# Binder variants against a head-tail adaptor protein

The target is the head-tail adaptor protein from Pasteurellaceae.

Target sequence: MQSFPFQSSFRKTYKLLVRTEGQYIKGKWVNGEEVEQEFTASIQPLNTREMDRLSSMMQGRHIASAVKIYTNFRLDVAGENQTNGAIVLFEGERYEVVARSTYHSGVIEHHRYVAQRVK

Starting minibinder sequence: PSPKERDRMLDAIIEPTENQIYTTQVALEASGSRRVRRRLRRRLRRLYRQLARENAAADAVHAQQ

Here is the predicted structure of the unmutated complex.
């Protein structure tokens, strides 16, 4: 039986985008710059059942693709405190975090996020 | 049970398995002991096989809807 190579490295370093503080210039809002930060996570595409459930939760909206993200790192979730969700980079695409579940397992607290692809 | 109740029941089975995979990966990365790492790798393989079975069962139930 062949072992599962790379199992010990399923968690990887990924990048998330953080926008610096914007400002008003002559009455017009100007967004801040996007900068990259690193964080450690396990990221996997949603399977068909998970995509169907997400689409139903979004009232049938088309969702090109989505991922589930496991991490100890706290990510902003779209709509919480009237803010945009964190943008995570995965396989050359941008994913906005839209949901969080938090788990306490022994001494380890971690989060499961769902993020959907954005342009 | 209703389709929505079945989906919640499947999540209740699968999400703990995914959580255990994550915490086992964290423990593996933190361990320097050869014996401990071998045990954690075996556990991780068992959990992935369990997850595959749980997903296959959930897929079969979902396809009936």
């Amino acid at each position: 039986m062949q072992s599962f190579p790379f199992q010990s490295s399923f968690r990887k370093t990924y990048k998330l985008l953080v926008r610096t503080e914007g400002q008003y210039i002559k009455g017009k809002w100007v967004n801040g710059e996007e900068v990259e930060q690193e964080f450690t996570a396990s990221i996997q595409p949603l399977n068909t059942r998970e995509m169907d459930r997400l689409s139903s939760m979004m009232q049938g909206r088309h969702i090109a693709s989505a991922v589930k993200i496991y991490t100890n790192f706290r990510l902003d979730v779209a709509g919480e405190n009237q803010t945009n969700g964190a943008i995570v980079l995965f396989e050359g695409e941008r994913y906005e975090v839209v949901a969080r579940s938090t788990y306490h397992s022994g001494v380890i607290e971690h989060h499961r996020y769902v993020a959907q692809r954005v342009k | 049970p209703s389709p929505k109740e079945r989906d919640r029941m499947l999540d209740a089975i699968i999400e703990p398995t995914e959580n255990q995979i994550y915490t086992t990966q964290v423990a593996l990365e933190a361990s320097g002991s050869r014996r401990v790492r071998r045990r954690l790798r075996r556990r991780l393989r068992r959990l992935y096989r369990q997850l595959a079975r749980e997903n296959a069962a959930a897929d079969a139930v979902h396809a009936q809807q």

Every structure and every effect on binding described here comes from computation, not experiment.

Variant 1. D11Q neutralizes an aspartate in the binder's first helix that forms a salt bridge with target R53. The change is predicted to improve binding, and this variant becomes the running best. Q11 only grazes target R49, E50, R53 and R112, while binder D7 takes over the bridge to R53. The benefit may come from preserving that pairing while removing a negative charge near target E50.

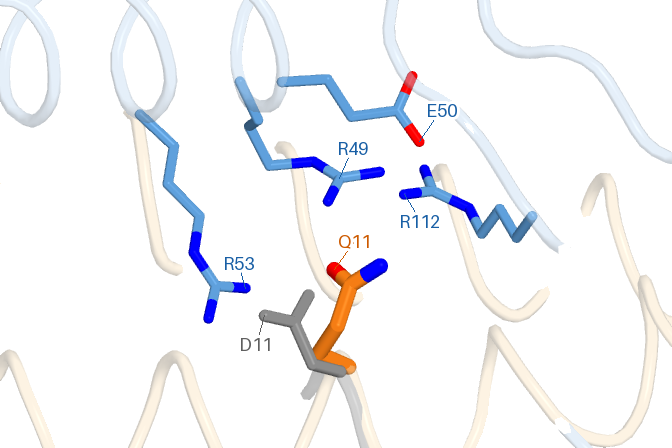
D11Q, with the old side chain in gray, the new one in orange, and target R49, E50, R53 and R112 in blue. Each close-up shows one of several predicted models, with close polar atoms joined by dashes; the discussion ignores those that don't recur across predictions.

Variant 2. Q25V replaces a first-helix glutamine lying against target F10, and D59F replaces a second-helix aspartate paired with target R49. Together they are predicted to yield a looser binder, so neither is kept. The binder docks differently, with V25 against target F4 and F6 and F59 making no lasting contact. Losing the salt bridge is a plausible cost, but the two effects cannot be separated.

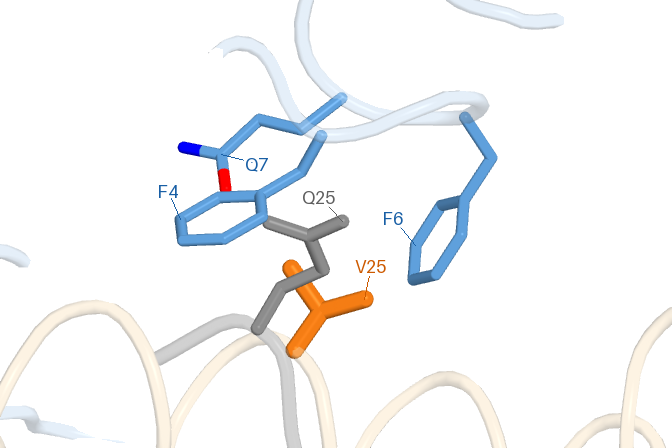
Q25V near target F4, F6 and Q7, with the old binder laid onto the new pose.

Variant 3. Y48L puts leucine in place of a second-helix tyrosine that touches target F4. Predicted binding remains comparable, and the running best stands. L48 meets target F4 and F10 in a shifted pose. Binder R6 and R8 gain contacts, while D7 loses target R53 and E15 loses target Y103, so gains and losses may cancel.

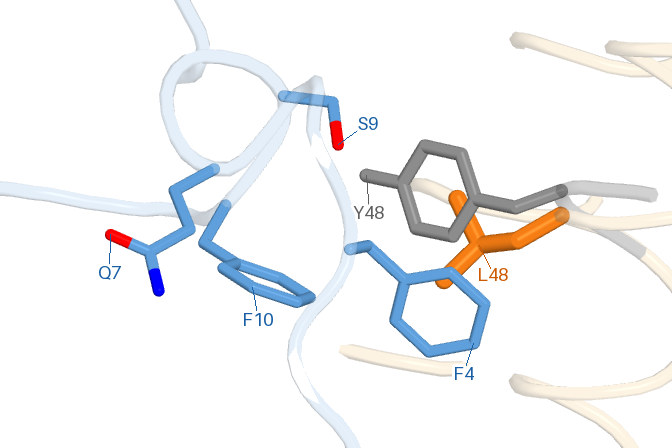
Y48L with target F4, Q7, S9 and F10.

Variant 4. V26Y enlarges a first-helix valine resting on target R11, while D59Y removes the aspartate bridged to target R49. There is reason to expect weaker binding, and both changes are dropped. Y26 touches target R11 and I108, but Y59 finds no stable partner. Target R49 engages binder D7 and Q11 and loses its hydrogen bond to N55. This rearrangement may be a poor substitute for D59, although Y26 could also contribute.

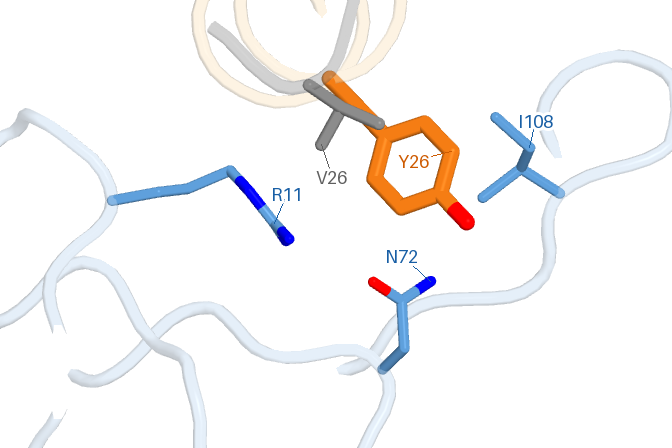
V26Y with target R11, N72 and I108.

Variant 5. E18R reverses the charge of a first-helix glutamate that pairs with target K68 and hydrogen-bonds to target Y70, though it lies near the target's acidic E50. A58V enlarges a second-helix alanine set against target R49. The variant is predicted to associate far less readily than the running best and is set aside. No reliable bound arrangement emerges. An arginine facing K68 could be repelled, and valine could crowd R49.

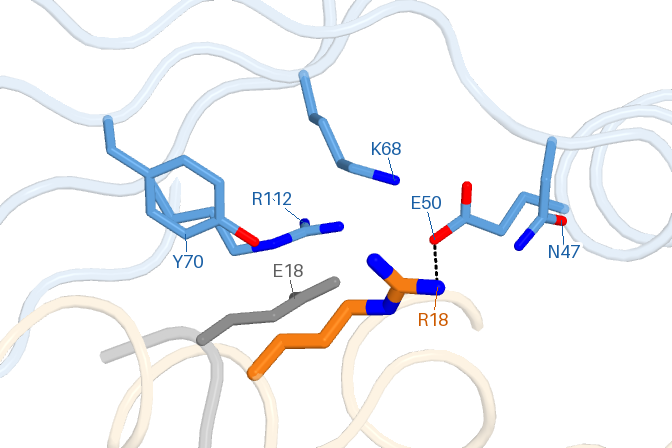
E18R with target N47, E50, K68, Y70 and R112.

Variant 6. D7E lengthens the first-helix acid paired with target R53, and A58I puts a branched side chain where alanine meets target R49. The pair is expected to impair binding severely and is not kept. Again the binder cannot be placed with confidence. Both larger residues at position 58 accompany large losses, which suggests limited room, but neither is tested alone.

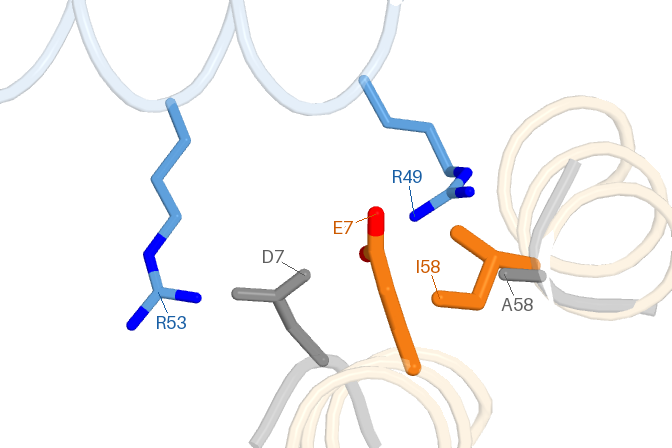
D7E and A58I near target R49 and R53, with the variant laid onto the earlier design's pose.

Variant 7. N55Y replaces a second-helix asparagine that hydrogen-bonds to target R49. Applied to this binder, it yields much looser predicted binding, so N55 stays. There is no trustworthy pose to inspect, but a rigid aromatic ring may be unable to reproduce the small amide's hydrogen bond.

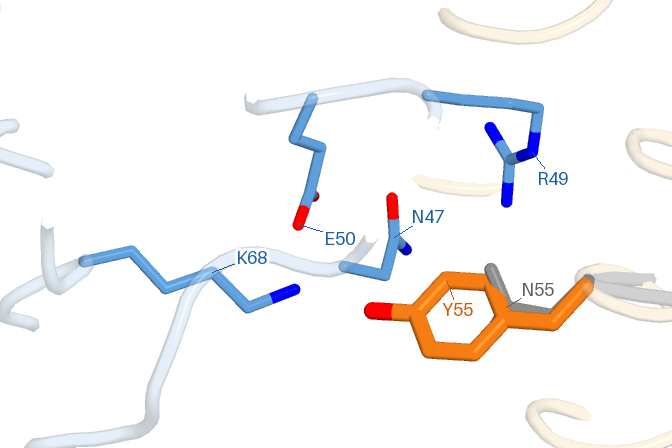
N55Y near target N47, R49, E50 and K68, with the variant laid onto the earlier design's pose.

Variant 8. N55W exchanges the same partner of target R49 for tryptophan. Computed binding deteriorates, and the change is dropped. The binder's placement is again uncertain. Both aromatic changes suggest that this site prefers a compact polar group, though size alone cannot explain why the larger tryptophan costs less than tyrosine.

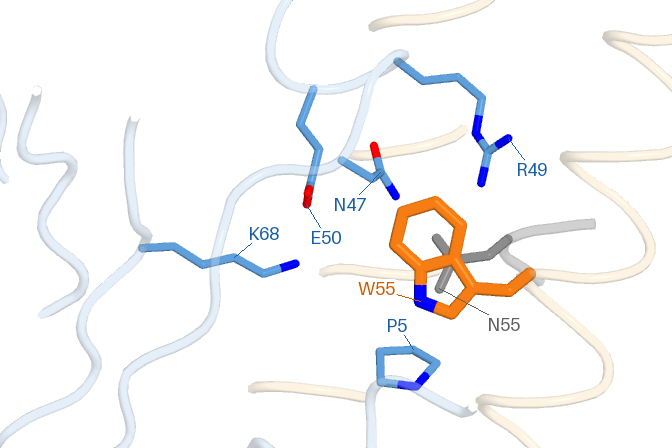
N55W with target P5, N47, R49, E50 and K68.

Variant 9. L44I alters the branching of a second-helix leucine that has no consistent target contact. The change is expected to make binding neither stronger nor weaker, so L44 remains. I44 reaches target F6, and binder Q11 gains a hydrogen bond to target R49. These additions apparently matter little: a new contact need not bring a net gain.

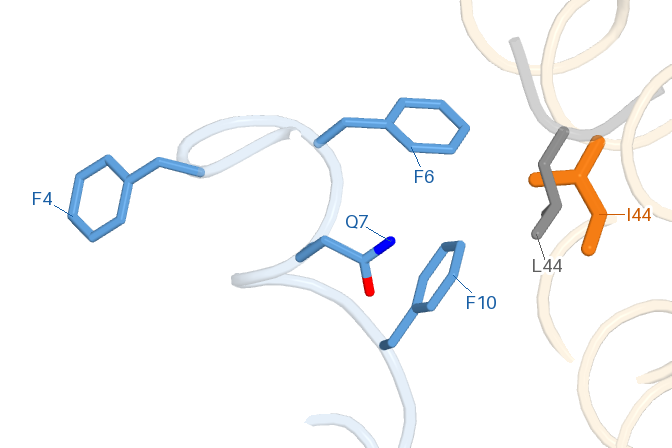
L44I with target F4, F6, Q7 and F10.

Variant 10. Y22F removes the hydroxyl from a first-helix tyrosine that nestles among target R11, S42, Y70, T71 and H110 and hydrogen-bonds to the backbone and side chain of target N72. The modelled variant associates less readily than the running best and is not kept. F22 still meets R11, Y70 and H110, but loses S42, T71 and the bonds to N72. Since only the hydroxyl differs, it probably helps anchor the ring.

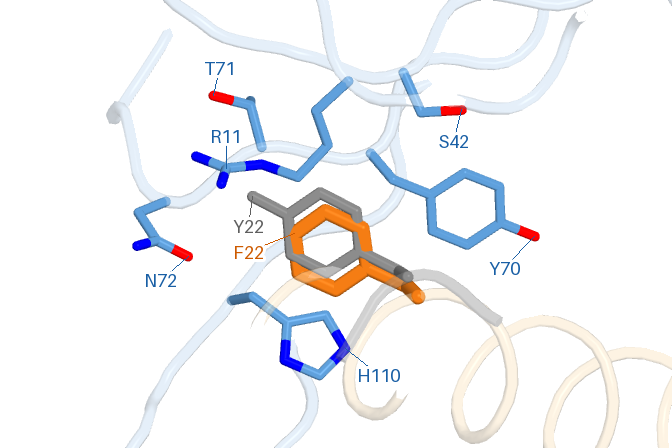
Y22F with target R11, S42, Y70, T71, N72 and H110.

Variant 11. L44A trims the leucine that lacks a regular target partner. H62N replaces a histidine near the end of the second helix, which leans on target R49 and D52 and hydrogen-bonds to D52. Together they are predicted to impair binding, and both are dropped. A44 stays out of contact, and N62 retains only R49. Elsewhere, binder Q25 gains a bond to the backbone of target R11, while binder Y22 loses target S42. Losing D52 is a likely cost, though L44A may share the blame.

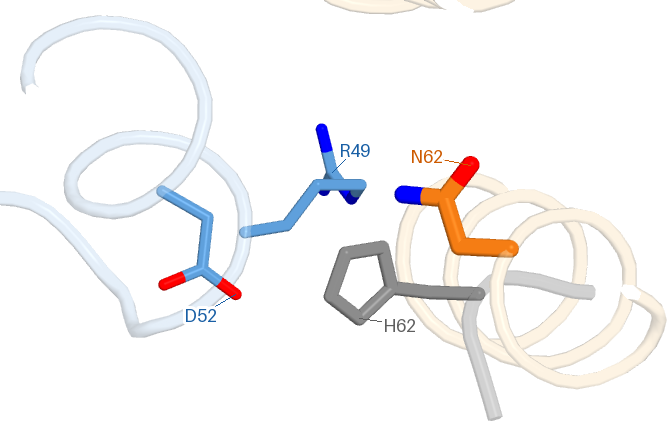
H62N with target R49 and D52.

Variant 12. H62E puts an acid in place of that same histidine beside target R49 and D52. It is predicted to yield a far looser binder, so H62 stays. No dependable pose is found. Glutamate might attract R49, but it would probably repel D52 and, when charged, cannot donate a hydrogen bond to it. Both replacements of H62 are consistent with the D52 contact mattering.

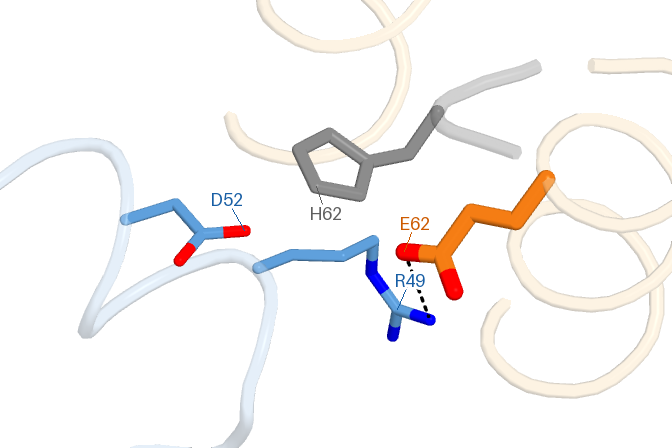
H62E with target R49 and D52.

Variant 13. D59E adds one methylene to the acid bridged to target R49. Predicted binding deteriorates sharply, and the change is discarded. The model gives no clear docking arrangement. Because the charge is unchanged, the reach and orientation of the carboxylate seem to matter. The contacts do not explain why this conservative change fares worse than the variants carrying aromatic residues here.

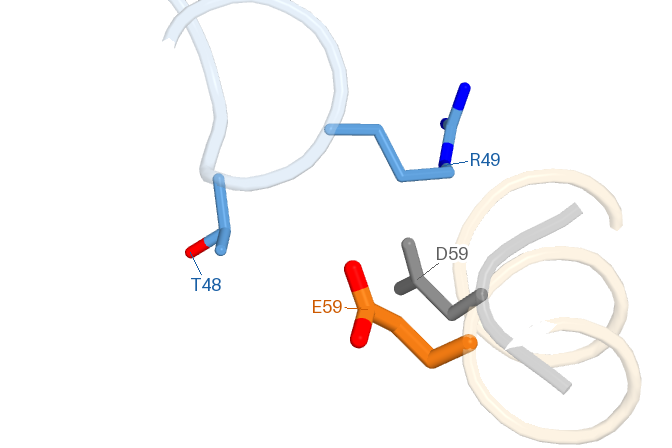
D59E near target T48 and R49, with the variant laid onto the earlier design's pose.

Variant 14. P16Q replaces a first-helix proline that makes no sustained contact with the target. There is reason to expect stronger binding, and the change joins D11Q in the running best. Q16 has no regular partner either, but binder Y22 now also rests against target N72. Proline lacks the backbone NH used in helical hydrogen bonding, so its removal may let the helix present Y22 more favorably.

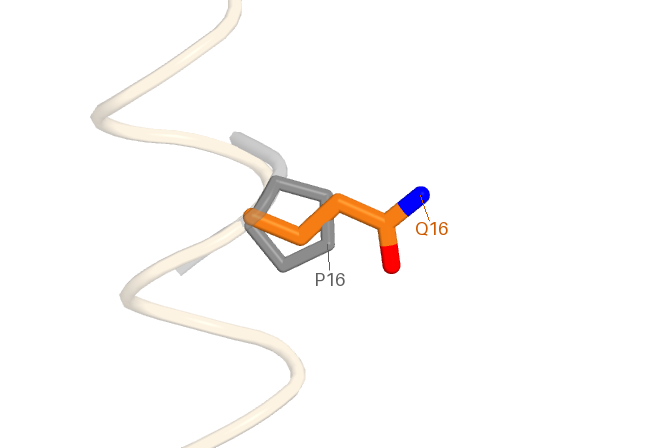
P16Q, with no target residue close enough to be drawn.

Variant 15. E15R reverses the charge of a first-helix glutamate that lies against target R112 and forms a salt bridge with it. The variant is expected to associate less readily than the running best, so E15 stays. R15 hydrogen-bonds to target Y103 but remains beside R112, now positive against positive. Binder E18 picks up a bridge to R112, and Q11 bonds to target R53, while Y22 loses its packing against target N72. The repulsion plausibly outweighs the gains.

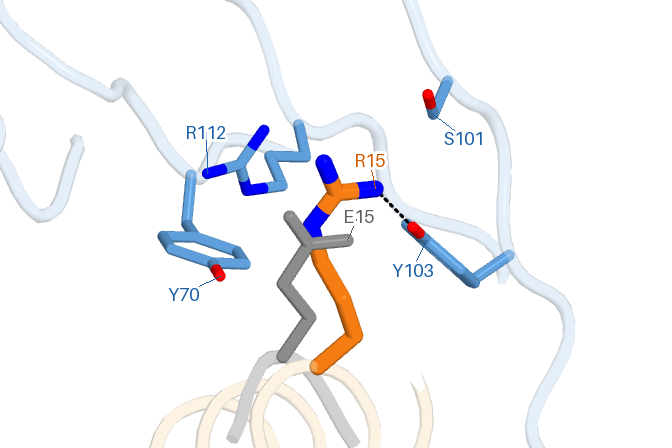
E15R with target Y70, S101, Y103 and R112.

Variant 16. N19S shortens a first-helix asparagine that touches target Y103 and H110 and hydrogen-bonds to H110. Y48F removes the hydroxyl from a second-helix tyrosine that now bonds to target S9 and lies against target F10. The pair is predicted to improve binding, and both changes enter the running best. S19 keeps the Y103 contact and the H110 bond and adds a hydrogen bond to target S105. F48 merely brushes S9, and binder E18 gains packing against target K68. Serine may fit this polar patch better, but neither change is isolated.

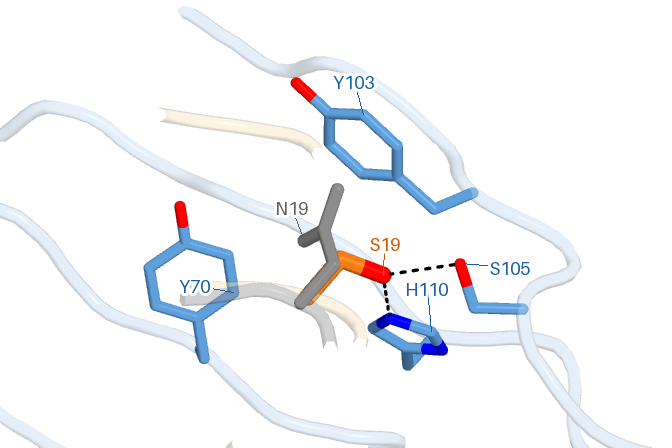
N19S with target Y70, Y103, S105 and H110.

Variant 17. R8P introduces proline early in the first helix, replacing an arginine with no persistent target contact. It yields a binder predicted to be about equivalent to the running best and is not carried forward. P8 also lacks a partner, while binder Q25 gains a hydrogen bond to the backbone of target R11. Proline may be easier to accommodate here than at position 16, amid the helix's main contacts.

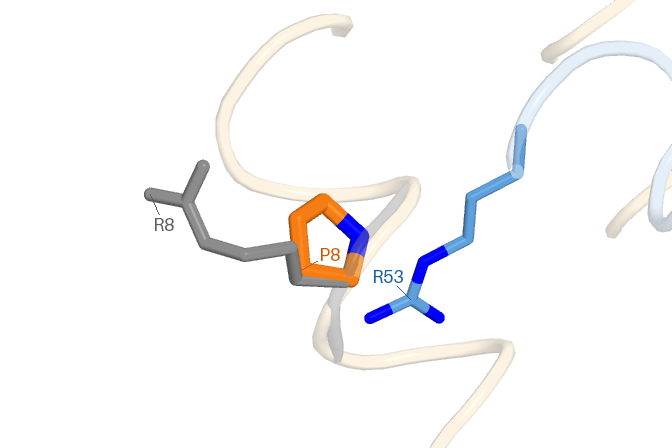
R8P with target R53.

The best design overall is variant 16, which carries D11Q, P16Q, N19S and Y48F. It is predicted to bind far better than the starting design, and its interface is modelled with confidence.

Final sequence: PSPKERDRMLQAIIEQTESQIYTTQVALEASGSRRVRRRLRRRLRRLFRQLARENAAADAVHAQQ

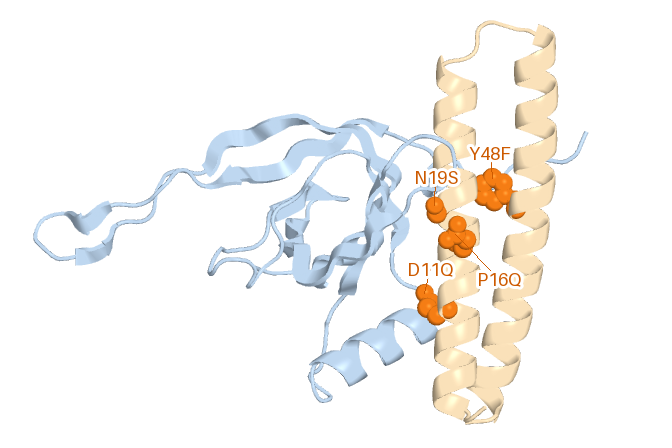
The whole final complex, with the target in pale blue, the binder in pale orange, and side chains that differ from the start as orange spheres.

On the binder's first helix, the predictions favor tyrosine at 22, with its ring among target R11, Y70 and H110 and its hydroxyl bonded to target N72. They favor acids facing the target's basic residues: E15 for R112 and, on less direct evidence, E18 for K68. Binder V26 and E29 also engage target R11, though neither is tested alone. Glutamine is preferred to aspartate at 11 and to proline at 16. In the final model, both Q16 and the small, polar S19 hydrogen-bond to target S105.

On the second helix, the predictions favor a close-fitting group around target R49: a compact amide at 55, probably a small residue at 58, aspartate at 59, and a histidine at 62 that also bonds to target D52. Binder positions 44 and 48, near the target's N-terminal phenylalanines, appear more tolerant of hydrophobic substitutions. The predictions argue against reversing the interface charges, removing the Y22 hydroxyl, placing an acid beside target D52, and adding bulk or length around target R49.